Designing a minibinder against UPF0102 protein COV24_01690

The binder covers a helical stretch at the start of the target sequence, along with a few loop and strand residues nearby. This surface mixes hydrophobic side chains with glutamates and lysines. The target is the UPF0102 protein COV24_01690 from Katanobacteria, possibly just one domain of it, and the 94-residue binder meets it with two helices.

Target sequence: MLSKIFGDIGENKVTEYCEITKKYKILNKNYKCKNYGEIDIVAKKDDFIIFIEVKSRKNSKYMEIYEVIDKRKKEALLRAAKFYIIKKNLGEYSYRIDLATYDKEKDKIEYFENIIEDHY

Starting binder: HLTKEEKKKEIKKLEKIEKILEPMIYSLFSLIMTLGEEYDEVEEELKKSDSDNKKELKEKLDILEEIINPLEKIKKTSKKIFQKILDRKEELKQ

Co-folded model of the target and the binder:
């Protein structure tokens, strides 16, 4: 009954941050792209569709965020994003993939835009 | 057709409402999460109970639901209004 209140706390915190602070319009959460994986948050802002990967972490003071997402994960995210764009007929939009981390001990979010540089 | 000055005036009004809603939504979220943690603790205690405490614990769960459910509805509505304000501001900036 209350499971959606007590779901992934980090994901819920990032979703609120996206809606209220970043002022994104949330389109989907935990969207399954068939065999291409799952997208944690899909949002829209201006002319962008924004795909947001969420990672919870313990208090890791200066862990490099780009060390958290390896090349294979980046490729999977890109494939899932492209699947979503085609499936929802959103080809006129630009898109980007962002990373949000939630530090459980500090109750803090760090947000990193455009973590996957697309090929030209 | 709104004039440029009329659009600017409406945007300022919408920004006043936005500035009130933003901290309110965060406060509602914090309150709901706090009450939800209490609900989980009571629910776990209920699973372990084998005494007359069971009735008291069930009553506490009922009270928490009666508080949490309306707060969730208020938060949901507040977020819809917040999004409508953002959409309207985007329209006016054309």
């Amino acid at each position: 009954m209350l499971s959606k209140i007590f779901g992934d706390i980090g994901e819920n915190k990032v979703t609120e941050y996206c809606e209220i602070t970043k002022k994104y319009k949330i389109l989907n959460k935990n969207y399954k792209c068939k065999n291409y994986g799952e997208i944690d948050i899909v949002a829209k802002k201006d002319d962008f569709i924004i795909f947001i990967e969420v990672k919870s972490r313990k208090n890791s003071k200066y862990m490099e965020i780009y060390e958290v997402i390896d090349k294979r994960k980046k490729e999977a995210l890109l494939r899932a994003a492209k699947f979503y764009i085609i499936k929802k007929n959103l080809g006129e939009y630009s898109y980007r993939i962002d990373l949000a981390t939630y530090d459980k001990e500090k109750d803090k979010i760090e947000y990193f835009e455009n973590i996957i540089e697309d090929h030209y | 057709h709104l004039t440029k000055e009329e659009k600017k005036k409406e945007i300022k009004k919408l920004e006043k409402i936005e500035k009130i809603l933003e901290p309110m939504i965060y406060s509602l979220f914090s309150l709901i999460m706090t009450l939800g943690e209490e609900y989980d603790e009571v629910e776990e205690e209920l699973k372990k109970s084998d005494s007359d405490n069971k009735k008291e614990l069930k009553e506490k769960l009922d009270i928490l639901e009666e508080i949490i459910n309306p707060l969730e509805k208020i938060k949901k509505t507040s977020k819809k209004i917040f999004q409508k304000i953002l959409d309207r501001k985007e329209e006016l900036k054309q």

All structures and effects on binding here are a model's computed estimates, and none has been measured. Each design is compared with the template, meaning the best design so far. Residues belong to the binder unless marked as the target's.

1. Alanine in place of Glu22 is predicted to make the binder stickier. The glutamate lay against target Ile20, which alanine only grazes, and Tyr26 gains a contact with target Tyr17. Removing a charge beside a hydrophobic residue may help. This design becomes the template.

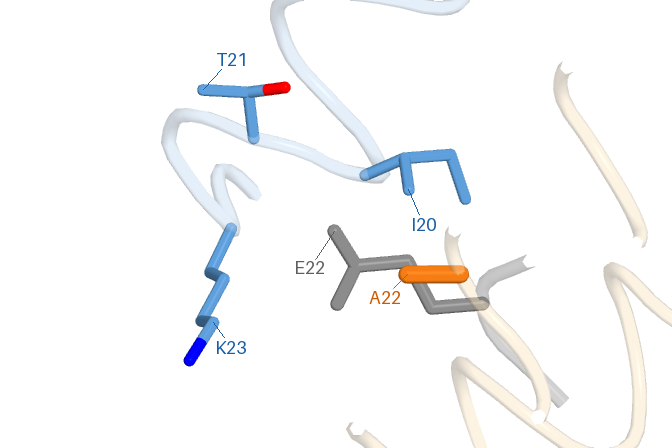
Alanine in place of Glu22 near target Ile20, Thr21 and Lys23, with the old side chain gray, the new one orange and target residues blue. The close-ups each come from a single predicted structure, whose polar contacts are dashed; the text goes by what most predictions agree on, which may be fewer bonds.

2. With leucine in place of Tyr26 and glutamine in place of Glu37, the binder performs worse than the template in the model. Tyr26, on the first helix, touches target Glu16, Tyr17 and Ile20 and hydrogen-bonds to target Thr21. Leucine keeps only the Ile20 contact. Position 37 makes no lasting contact either way, though this design cannot separate the two mutations.

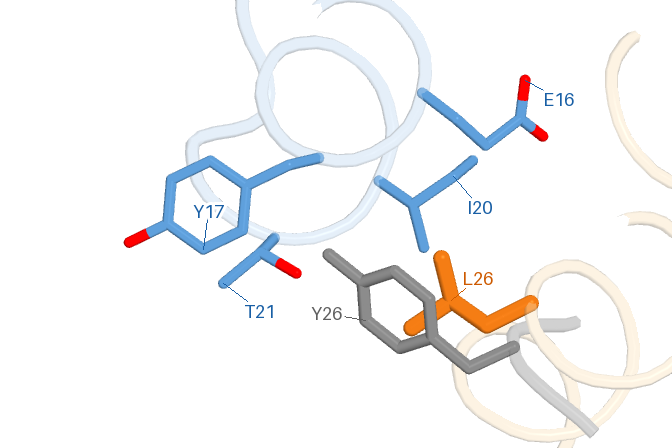
Leucine in place of Tyr26, with target Glu16, Tyr17, Ile20 and Thr21.

3. With asparagine in place of Tyr26, predicted binding seems weaker than the template's. The model cannot place this binder reliably. Asparagine can form hydrogen bonds, but is probably too short to reach target Thr21 and cover target Ile20 as tyrosine does.

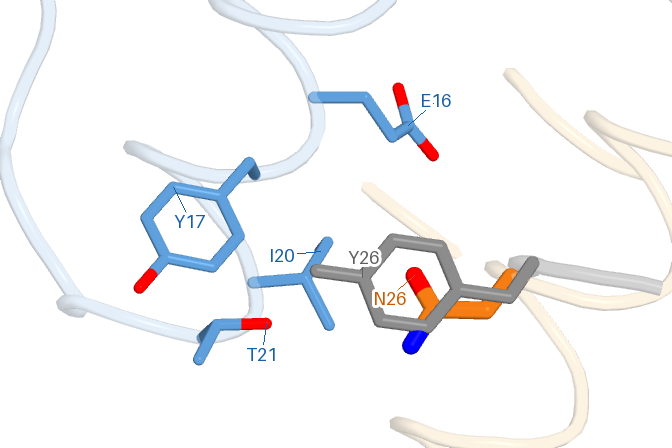
Asparagine in place of Tyr26, with target Glu16, Tyr17, Ile20 and Thr21.

4. The design with glutamate in place of Lys79 ranks below the template for predicted binding. Lys79, on the second helix, forms a salt bridge with target Glu19, and target Glu16 is nearby. No dependable complex emerges, plausibly because attraction to this acidic patch turns into repulsion.

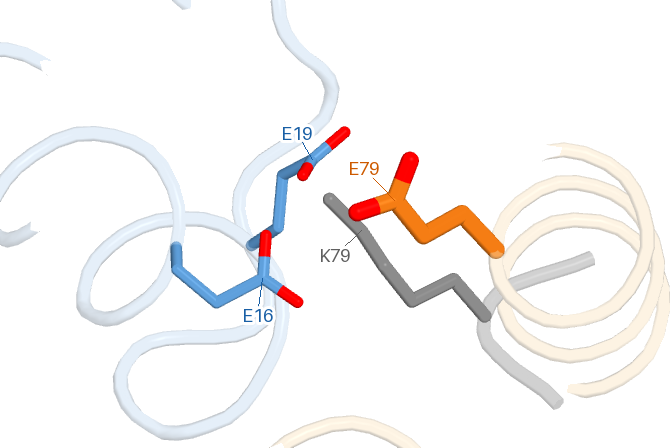
Glutamate in place of Lys79, with target Glu16 and Glu19.

5. For phenylalanine in place of Leu86, the predicted binding outlook is strongly negative. Leucine rests against target Lys23, whereas the variant has no clear docking position. The larger, rigid ring may not fit there.

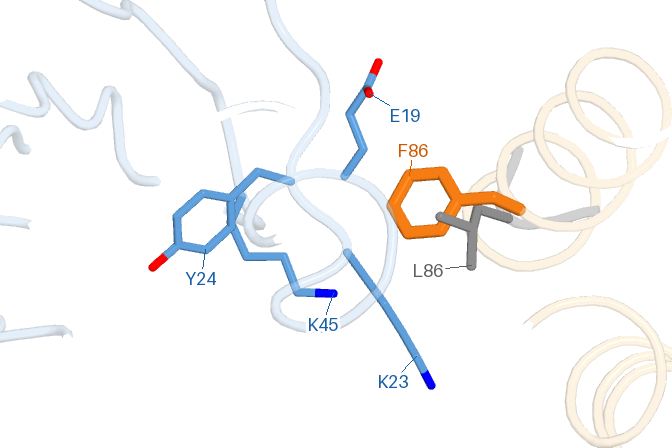
Phenylalanine in place of Leu86, overlaid on the template's pose, with target Glu19, Lys23, Tyr24 and Lys45.

6. According to the model, alanine in place of Glu18 greatly decreases binding. The glutamate lies along target Lys23 and forms a salt bridge with it. Alanine offers neither the reach nor the charge, and the binder's placement becomes uncertain.

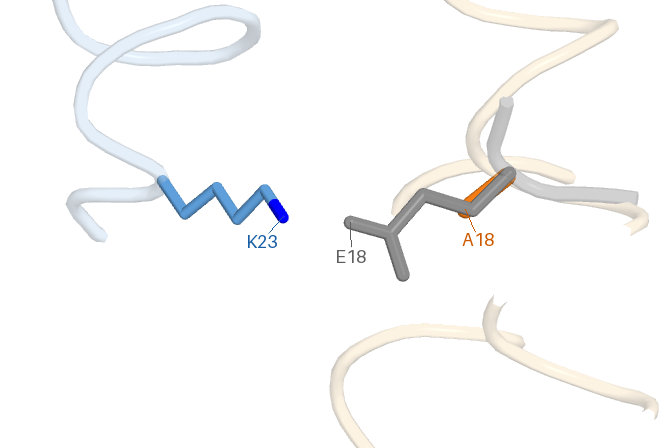
Alanine in place of Glu18, overlaid on the template's pose, with target Lys23.

7. Leucine in place of Tyr26, this time alone, is expected to make the binder less sticky. Again only the contact with target Ile20 survives. This mutation is therefore enough to cause a decline like that of design 2, presumably through loss of the ring and its hydroxyl.

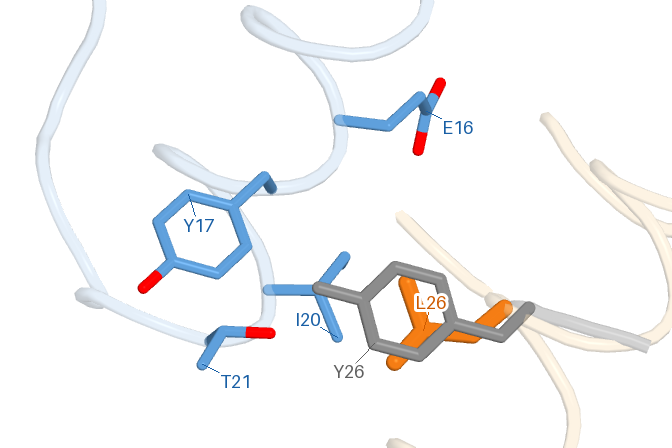
Leucine in place of Tyr26 as a single mutation, with target Glu16, Tyr17, Ile20 and Thr21.

8. With glutamine in place of Glu18, the binder is predicted to perform far worse than the template. The model finds no convincing arrangement for the pair. Glutamine has nearly the shape of glutamate, which suggests that the charge facing target Lys23 is what matters.

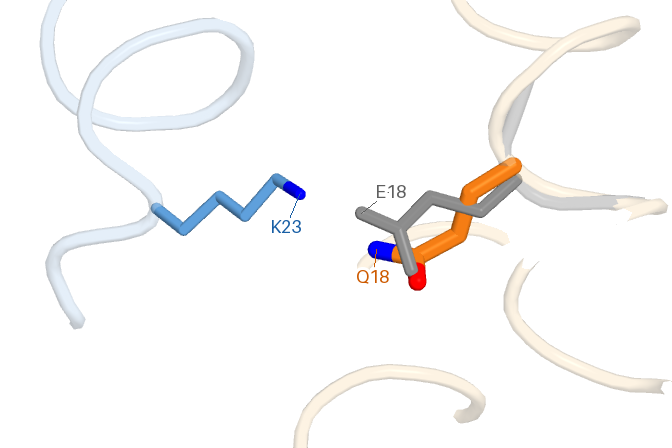
Glutamine in place of Glu18, overlaid on the template's pose, with target Lys23.

9. With histidine in place of Phe82, computed binding strength seems much lower than the template's. Phe82 covers target Ile20 and Lys23, and the variant does not dock reliably. A smaller, polar ring is probably a poor partner for the isoleucine and the lysine's hydrocarbon stem.

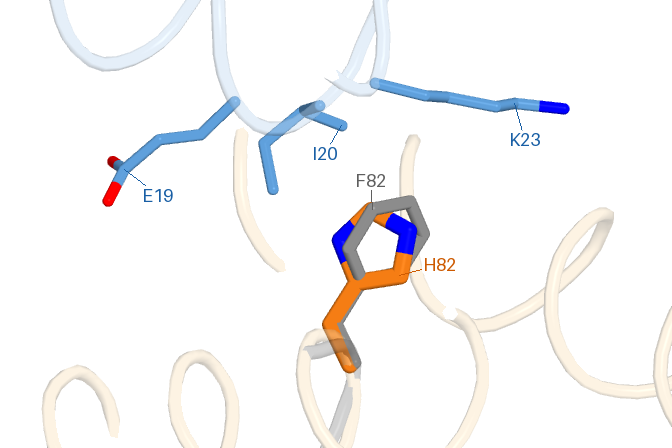
Histidine in place of Phe82, overlaid on the template's pose, with target Glu19, Ile20 and Lys23.

10. The design with arginine in place of Tyr26 ranks lower than the template for modelled binding. Its position on the target is uncertain. Arginine has length and hydrogen-bond donors, but like leucine and asparagine it lacks the aromatic ring that seems to suit the patch around target Tyr17 and Ile20.

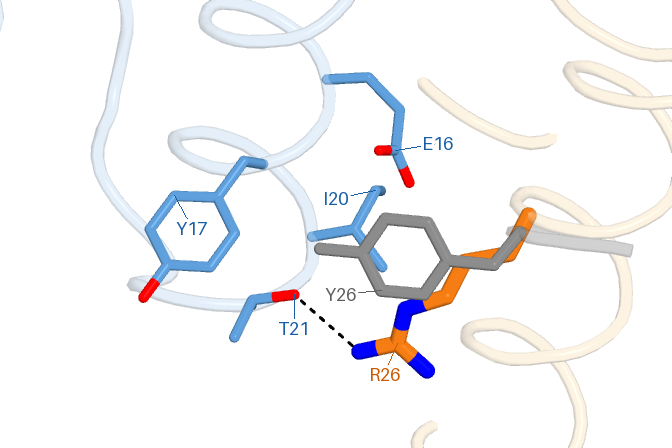
Arginine in place of Tyr26, with target Glu16, Tyr17, Ile20 and Thr21.

11. For histidine in place of Lys75, the predicted binding outlook is positive. In the template the lysine only brushes target Glu16, whereas histidine hydrogen-bonds to it, perhaps because a shorter, stiffer side chain holds its donor in position. Tyr26 loses its contact with target Tyr17 and its bond to the backbone of target Thr21. This design becomes the template.

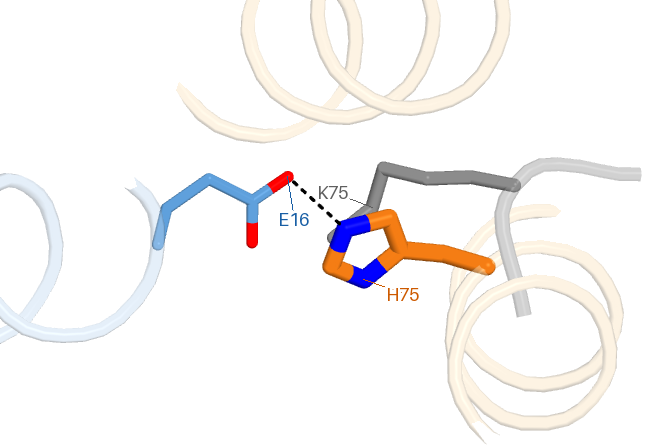
Histidine in place of Lys75, with target Glu16.

12. The model indicates that lysine in place of Glu18 decreases binding. The new side chain still touches target Lys23, but like charges replace the salt bridge. The binder shifts, with Phe82 leaving that lysine and new contacts forming at target Met1 and Phe6. All three replacements at position 18 lose the negative charge, though the contacts do not explain why reversing it costs less than removing it.

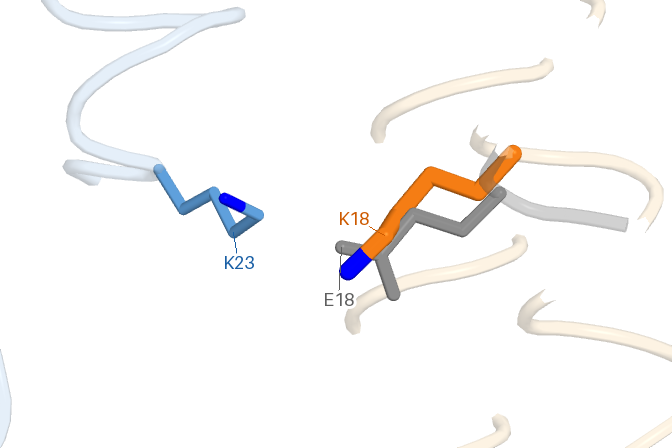
Lysine in place of Glu18, with target Lys23.

13. Isoleucine in place of Phe29 is predicted to make the binder far less sticky. The ring spreads across target Asn12, Lys13 and Glu16, and without it the model gives no trustworthy complex. A compact, branched side chain probably cannot cover the same area.

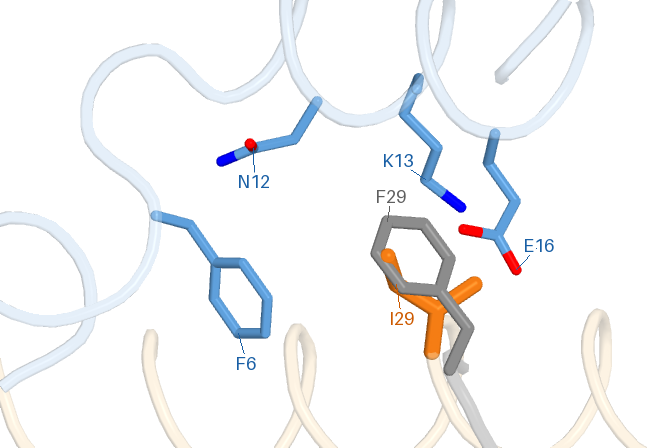
Isoleucine in place of Phe29, with target Phe6, Asn12, Lys13 and Glu16.

14. With phenylalanine in place of Ile25 and isoleucine in place of Asp40, the binder performs worse than the template in the prediction. Position 25 still meets target Ile20, and position 40 trades a glancing contact with target Phe6 for packing against target Ser3. Ile68 gains target Phe6, but Met33 loses target Ile9 and Phe82 loses target Lys23. Neither mutation can be blamed individually.

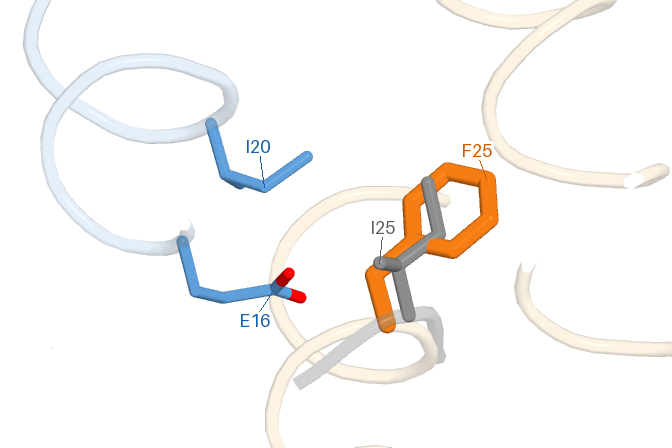
Phenylalanine in place of Ile25, with target Glu16 and Ile20.

15. With phenylalanine in place of Ala22, predicted binding seems weaker than the template's. The ring presses on target Ile20 and the binder shifts, gaining contacts at target Met1, Leu2 and Phe6 while Tyr26 loses target Glu16 and Phe29 loses target Asn12. Since alanine outperforms both glutamate and phenylalanine, small size may be what this position needs.

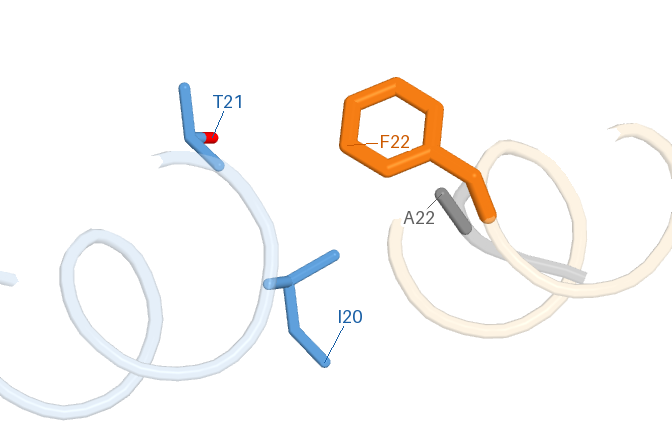
Phenylalanine in place of Ala22, with target Ile20 and Thr21.

16. The design with arginine in place of Leu86 ranks far below the template for predicted binding. No reliable docking replaces the leucine's contact with target Lys23. Charge repulsion may contribute, but neutral phenylalanine also does badly, so excess bulk could explain both.

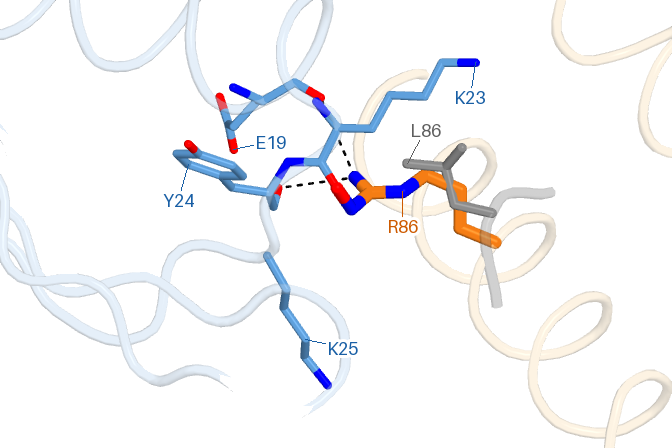
Arginine in place of Leu86, with target Glu19, Lys23, Tyr24 and Lys25.

17. For leucine in place of Tyr39, the predicted binding outlook is roughly neutral. Tyrosine touches target Leu2, while leucine makes no consistent contact, so this packing at the edge of the site appears dispensable. The template keeps Tyr39.

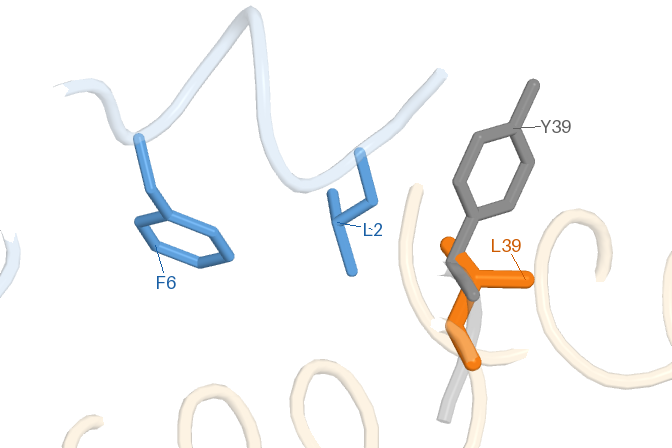
Leucine in place of Tyr39, with target Leu2 and Phe6.

18. According to the model, isoleucine in place of Met33 together with valine in place of Asn69 increases binding. Ile33 keeps the contact with target Ile9 and adds target Lys13, while position 69 gives up a faint contact with target Leu2. Ile25 gains target Glu16, Tyr26 recovers the contacts lost in design 11, and Phe82 loses target Lys23. The first helix may be seated better, but the credit cannot be divided. Both mutations enter the template.

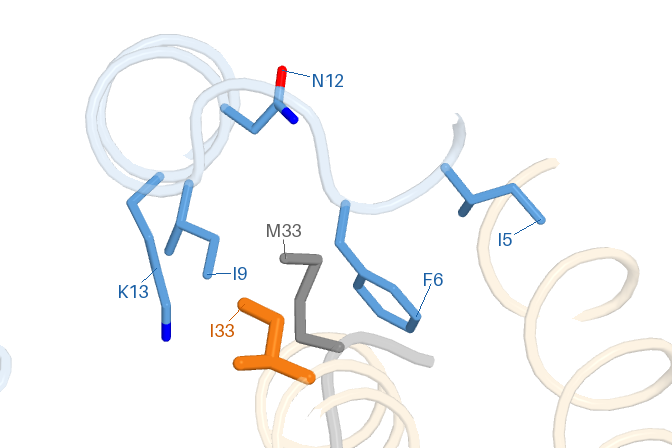
Isoleucine in place of Met33, with target Ile5, Phe6, Ile9, Asn12 and Lys13.

19. Aspartate in place of Lys19 is predicted to make the binder stickier. Neither side chain makes steady contact with the target, and Ser30 loses a hydrogen bond to target Lys13, so the contacts do not explain the gain. The mutation is kept.

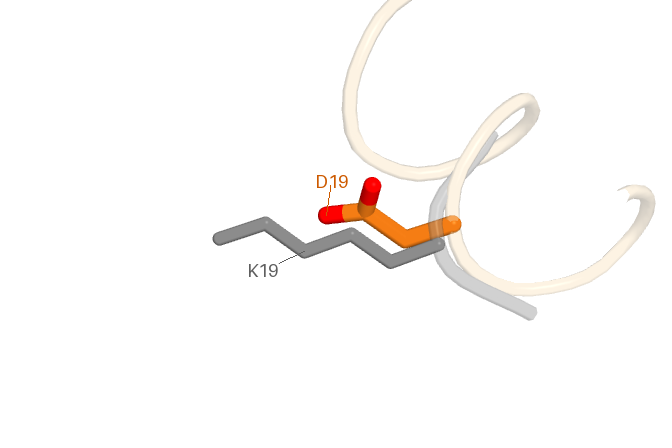
Aspartate in place of Lys19, with no target residue close enough to be drawn.

Design 19 is the best overall, carrying Asp19, Ala22, Ile33, Val69 and His75. Its interface is modelled with confidence, and its predicted binding is far better than the starting binder's.

Final binder: HLTKEEKKKEIKKLEKIEDILAPMIYSLFSLIITLGEEYDEVEEELKKSDSDNKKELKEKLDILEEIIVPLEKIHKTSKKIFQKILDRKEELKQ

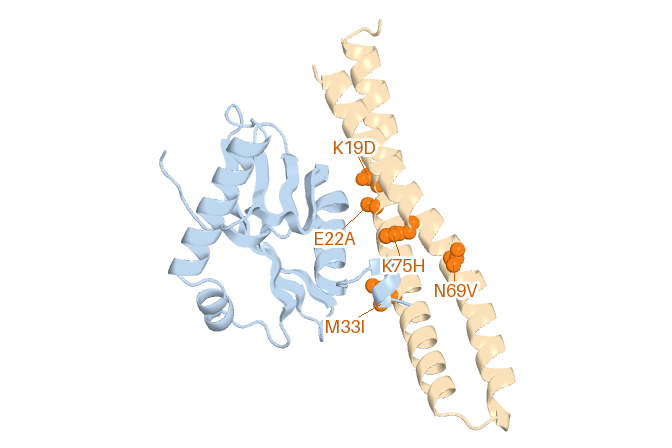
The final complex, with the target pale blue, the binder pale orange and side chains that differ from the start as orange spheres.

The predictions favor a binder that covers the target helix with aromatic rings and answers the nearby charges. Tyr26 spans target Glu16, Tyr17 and Ile20 and hydrogen-bonds to target Thr21, Phe29 covers target Phe6, Asn12, Lys13 and Glu16, and Phe82 lies on target Ile20 and Lys23. Target Lys23 also calls for a negative charge at position 18 and a medium-sized hydrophobic residue such as leucine at 86. Target Glu16 and Glu19 suit a positive charge at 79, with histidine at 75 as a hydrogen-bond partner for Glu16.

The model also prefers a small residue at 22, aspartate over lysine at 19, and Ile33 with Val69 as a pair, while position 39 tolerates leucine. The changes it disfavors are losing the ring at 26 or 29, a polar ring at 82, removing or reversing the charge at 18, an acid at 79, and added bulk at 22 or 86.